Q: What is the target, and where does the binder sit?

A: It is a putative RAM signaling pathway protein from Botryosphaeriaceae fungi, possibly a single domain. The binder, a nanobody, is modelled against a face of strands and loops with helices alongside. All structures here are computed, and the outcomes come from scoring those predicted interfaces, not from measurement.

Q: Here is the target: MSEDRPPLSDDEVVALVRKTIEQAREDTTRRTEPDVVKDLAQPGITIDLGHHALRRLPEEVIDIIKADIERLALSHNSFNTLPLRMSECVRLRYLNVRYNALREFPPAILQLPTLEILDVSKNKIREIPEEISNLTSLKVLAIQRNRIERLPVCIGDISSLHMLKLDGNPVVFPPPEICSIKDKAPAPSGDNERDALITTQVKRYLRQVATRERLKVESEGDSR

And the starting nanobody: QVQLQESGGGLVQPGGSLRLSCAASGRISKDGEISWFRQAPGKEREFVAVALRKFNSAFYADSVQGRFTVSRDDAKNTVYLQMNSLKPEDTAVYYCAINQGEFAGGRPDYWGQGTQVTVSS

The predicted pose of the binder on its target:
Amino acid sequence: MSEDRPPLSDDEVVALVRKTIEQAREDTTRRTEPDVVKDLAQPGITIDLGHHALRRLPEEVIDIIKADIERLALSHNSFNTLPLRMSECVRLRYLNVRYNALREFPPAILQLPTLEILDVSKNKIREIPEEISNLTSLKVLAIQRNRIERLPVCIGDISSLHMLKLDGNPVVFPPPEICSIKDKAPAPSGDNERDALITTQVKRYLRQVATRERLKVESEGDSR
Amino acid sequence: QVQLQESGGGLVQPGGSLRLSCAASGRISKDGEISWFRQAPGKEREFVAVALRKFNSAFYADSVQGRFTVSRDDAKNTVYLQMNSLKPEDTAVYYCAINQGEFAGGRPDYWGQGTQVTVSS
């Protein structure tokens, strides 16, 4: 039928990563002293490790990429978690972990201050931690087709967030009517517009909840 | 097979603007993304920008953020690069490229021929 593709070994993953980096920088490195050029004006790197049946990232991969990785794809693998050392990827702006087996939101992601786009869709995540608010540069959060029942109120205050994709979760908070637009399947150009409208609607609701909770606490603390 | 054709390059004074177009022909996967790269004389080719269709968003290199804007016309299979506040450092051959995988702007599968942008007084 189809060829089975065995998972890459740790050495094969390392080799793929090194090859990708070498090809991106080959002209400059070969023409000048590599260490001097590498120390100055290094462009960010993009690494696609999708569709390799990976269950983990070798430690050496993180050592290789942590200084310069801007965009990392780990889609269509078998990750149950991500290594804590992902927090060392201080230039990471785009992370795709779609179609994996994550059961909880990876803690290392919450320590990625430059992250702008995060896709953890089609996993088995049950909750989004309140520390999601640490991602102050986050513009896109794709969490569709997980097992999430509740969103943290603090999502409403992530000012940079303009695209929250949450379809296919058993959401009870915010109320389901806040998390959807009651329309039939839209034209292809309508999906992004619908999701943007839903994002605005969800954030507004959560900010209202935060305001009510703050006023309630102030009222109770100000009791006479 | 995908073919890419850039247009819109030219000579412009510092502070000026240009709009580049990249028209794609052939089959582009649903996850395929068209991105912009550039290569200045004596330098390696560098990423500039990509329009991320599935997120209605864009991703920019630090050197151009705030000055360049990508957009797309899906009906024409065309991506645009609006370049404002141009500097002499922006002088390069600009290429569009396409990645047919899930991760736009990564290791491109196809490249265009390039269009020259020259910023000088």

With each chain numbered sequentially, the first trial makes K54R and F59W in CDR2. Lys54 forms a salt bridge with target Asp119 and a backbone hydrogen bond to Lys165, near the like-charged Arg98. Phe59 rests against target Arg71 and Arg93. What happens?

A: The pair ranks lower than the start. Both residues keep those partners, and Arg54 also presses against Arg98. Crowding positive charges may hurt, but the tryptophan could equally be responsible.

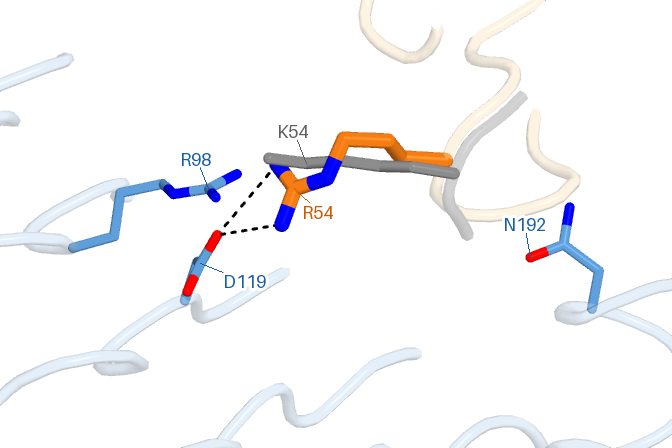
K54R near target Arg98, Asp119 and Asn192, with the old side chain gray, the new one orange and target residues blue. Here and below, any dashes link polar atoms that lie close in one sampled model; the description keeps to bonds found in a majority of the models.

Q: Next, E102V and F103Y in CDR3. Glu102 grazes target His51, Ser75, His76, Asn96 and Arg98, while Phe103 lies against Thr46, Arg71, Leu72, Ala73 and Tyr94.

A: This is far inferior by the score, and the nanobody cannot be placed reliably. The phenylalanine's niche may not accept a hydroxyl, though losing the glutamate could also matter.

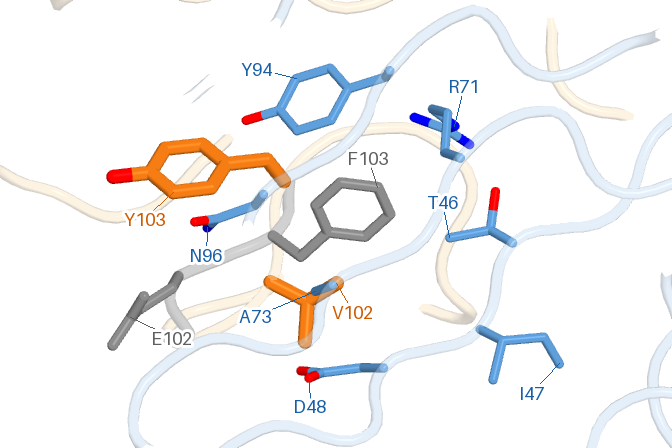
F103Y and E102V laid onto the earlier pose, near target Thr46, Arg71, Ala73, Tyr94 and Asn96.

Q: What about F103Y with N56E? Asn56 leans on target Asn192, and Phe103 sits as before.

A: That ranks lower. Glu56 adds a hydrogen bond to Asn192, but Tyr103 makes no consistent contact. This points to the tyrosine as the problem, although it is never tried alone.

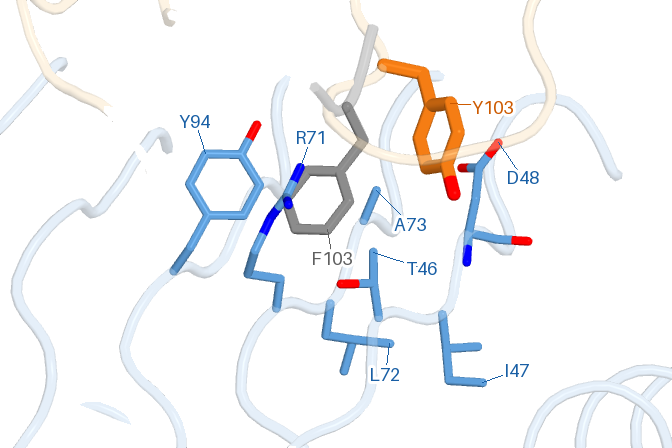
F103Y with target Thr46, Asp48, Arg71, Leu72, Ala73 and Tyr94.

Q: Binder Phe55 lies against target Tyr94, Ile117, Asp119, Val140 and Lys165. How does F55Q fare?

A: It is predicted to destabilize the complex greatly, and no dependable placement emerges. A flexible amide probably cannot replace a flat ring on this partly hydrophobic patch.

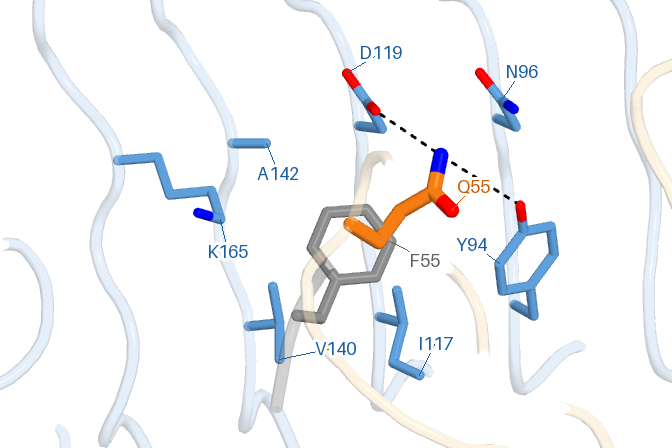
F55Q with target Tyr94, Ile117, Asp119, Val140 and Lys165.

Q: And F55L, replacing the same ring?

A: Leucine ranks far lower. It reaches Asp119, Val140 and Lys165 but misses Tyr94 and Ile117. Binder Arg53 loses its backbone bond to Asn192 and Lys54 its salt bridge, although Glu102 gains one with target Arg98. Hydrophobicity alone seems insufficient without the ring's reach.

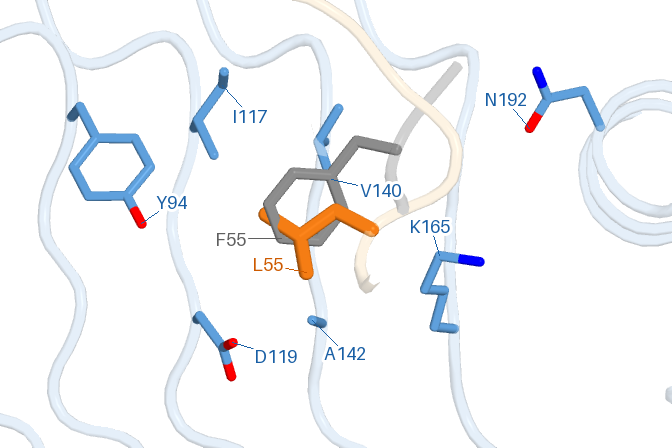
F55L with target Tyr94, Ile117, Asp119, Val140 and Lys165.

Q: In CDR3, Arg107 only brushes target Gln23. What does R107Y do?

A: It is inferior by the score. Tyr107 settles against target Ala24 and Asp27 and hydrogen-bonds to the latter, so the added contacts do not explain the result.

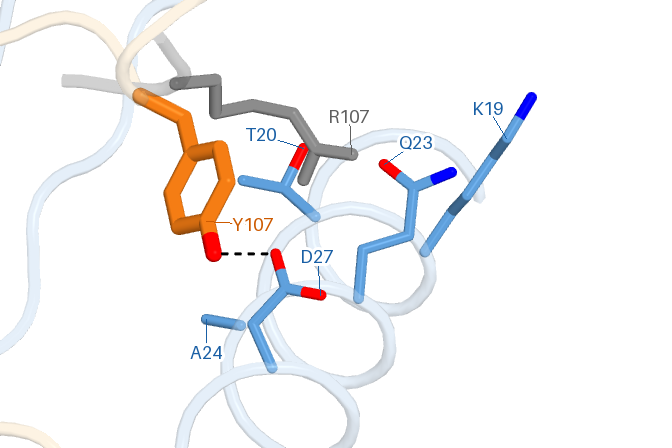
R107Y with target Gln23, Ala24 and Asp27.

Q: Now F55Y, where the phenylalanine covers the patch around target Tyr94, Ile117, Asp119 and Val140.

A: This is predicted to stabilize the complex and becomes the best design so far. Tyr55 keeps those partners, dropping Lys165, and hydrogen-bonds to Asp119. Binder Asn56 also gains contact with Met163, and Glu102 a hydrogen bond to Asn96. Tyrosine likely preserves the ring's fit while giving the carboxylate a polar partner.

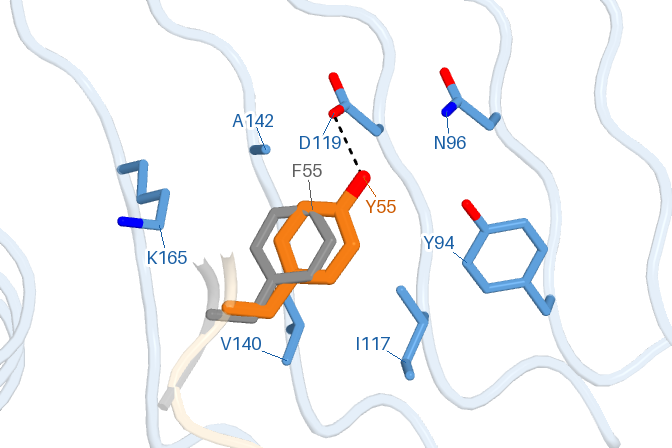
F55Y with target Tyr94, Asn96, Ile117, Asp119 and Val140.

Q: From that design, Y55K replaces the ring and its hydrogen bond to target Asp119. The result?

A: It ranks far lower, with the binding position left uncertain. Lysine could in principle pair with Asp119, but presumably cannot cover the hydrophobic surface beside it.

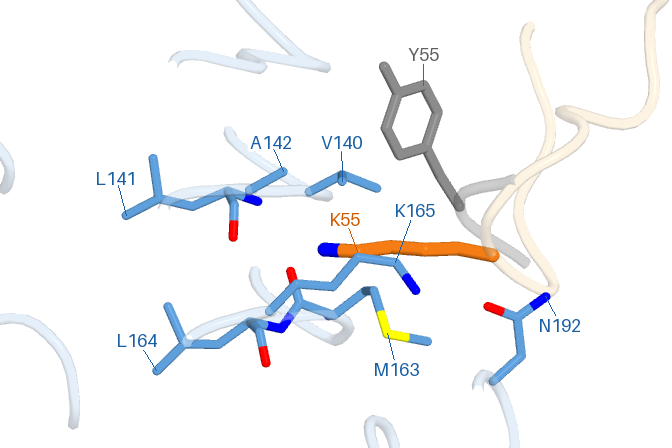
Y55K laid onto the earlier pose, near target Val140, Ala142, Met163 and Lys165.

Q: Then K54I with A104P. Lys54 sits near target Arg98 and bonds through its backbone to Lys165, while Ala104 skims Thr46 and Asp48.

A: Together they are predicted to destabilize the complex. Ile54 only grazes Lys165 and Asn192, Pro104 hardly meets Tyr94, and Glu102 loses its bond to Asn96. Either change might disturb its loop.

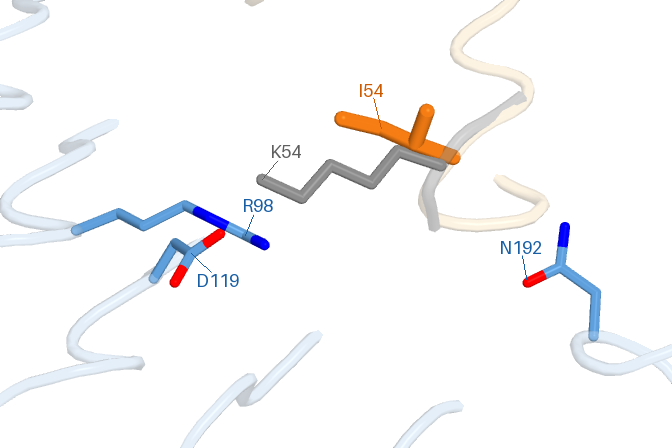
K54I with target Arg98, Asp119 and Asn192.

Q: What of Y55R, exchanging the tyrosine that spans target Tyr94, Ile117, Asp119 and Val140?

A: Arginine is far inferior by the score, and yields no trustworthy binding arrangement. Even a flat, charged group apparently cannot stand in for the aromatic ring.

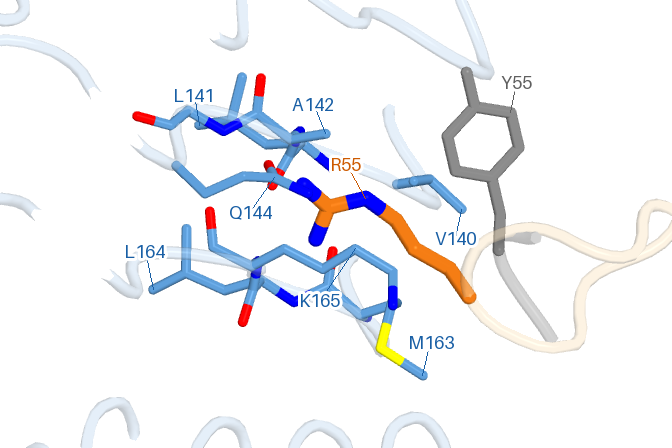
Y55R laid onto the earlier pose, near target Val140, Ala142, Gln144, Met163 and Lys165.

Q: Consider G106P with R107N. Gly106 lightly touches target Thr46, and in the best design so far Arg107 forms a salt bridge with Asp27.

A: The pair ranks higher, and both changes are carried forward. Pro106 nestles against target Thr20 and Thr46, while Asn107 gives up the salt bridge and just skims the helix. Binder Ala104 gains a backbone hydrogen bond to Arg71, and Glu102 loses its bond to Asn96. Proline may stiffen the loop in a useful shape, but neither change can be credited alone.

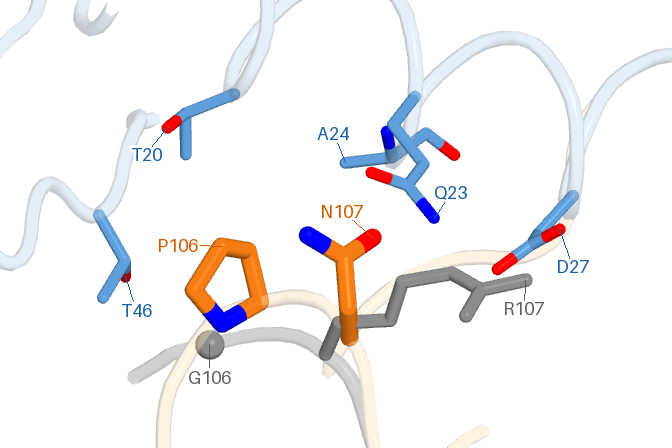
R107N and G106P with target Thr20, Gln23, Ala24, Asp27 and Thr46.

Q: Binder Asn56 now rests on target Met163 and Asn192. What follows from N56G?

A: It is superior by the score and is kept. Gly56 makes only faint contact with His162, Met163 and Asn192, so contacts do not account for the gain. Glycine may ease the CDR2 turn.

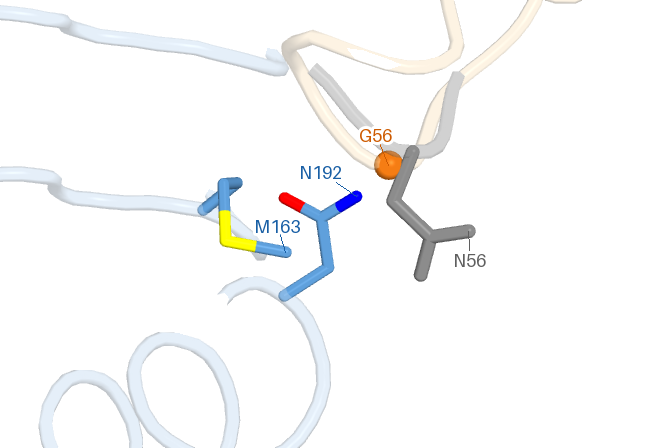
N56G with target Met163 and Asn192.

Q: And A58D, where the alanine scarcely reaches target Lys139?

A: The ranking is about the same, so Ala58 stays. Asp58 makes a backbone hydrogen bond to Lys139 and Glu102 pairs with target Arg98, but Leu52 loses contact with Ile117, and Phe103 with Arg71. These shifts may cancel.

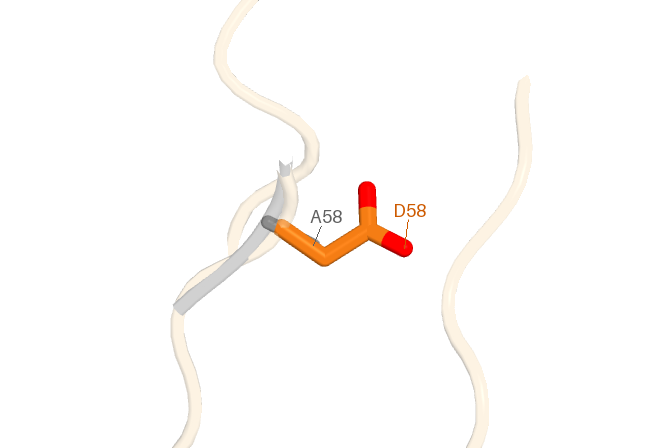
A58D, with no target residue close enough to be drawn.

Q: In CDR1, Lys30 has no lasting contact with the target. What does K30S do?

A: The score is essentially unchanged, and the change is not kept. Ser30 also stays clear of the target, which probably explains this. Elsewhere, Tyr55 gains target Ala142 and Phe59 gains Ile117, while Glu44 loses Thr28 and Leu52 loses Ile117.

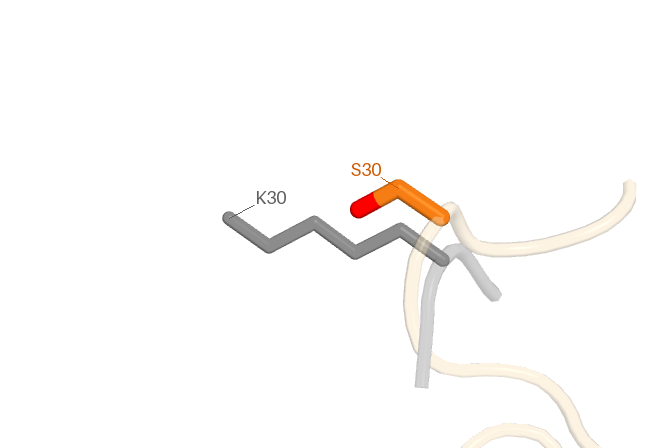
K30S, with no target residue near enough to be drawn.

Q: Which design is best overall?

A: The one carrying F55Y, N56G, G106P and R107N. It ranks far higher than the start, and its interface is predicted with confidence: QVQLQESGGGLVQPGGSLRLSCAASGRISKDGEISWFRQAPGKEREFVAVALRKYGSAFYADSVQGRFTVSRDDAKNTVYLQMNSLKPEDTAVYYCAINQGEFAGPNPDYWGQGTQVTVSS

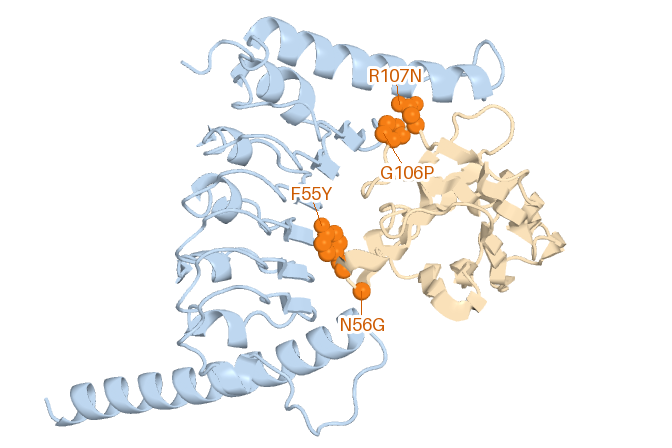
The whole final complex, with the target pale blue, the binder pale orange and side chains that differ from the start as orange spheres.

Q: What does this target want from a binder?

A: The predictions favor an aromatic ring at binder position 55, ideally tyrosine, covering target Tyr94, Ile117 and Val140 and hydrogen-bonding to Asp119. They favor keeping Phe103 against target Thr46, Arg71, Ala73 and Tyr94, along with glycine at 56 and Pro106 paired with Asn107.

Supporting contacts come from binder Leu52 on Tyr94 and Ile117, Phe59 on Arg71 and Arg93, and salt bridges from Lys54 to Asp119 and Asp62 to Arg93.

The predictions disfavor glutamine, leucine, lysine or arginine at 55 and tyrosine at 107. Tyrosine at 103 and replacements for Lys54 also look risky, though they appear only alongside other changes.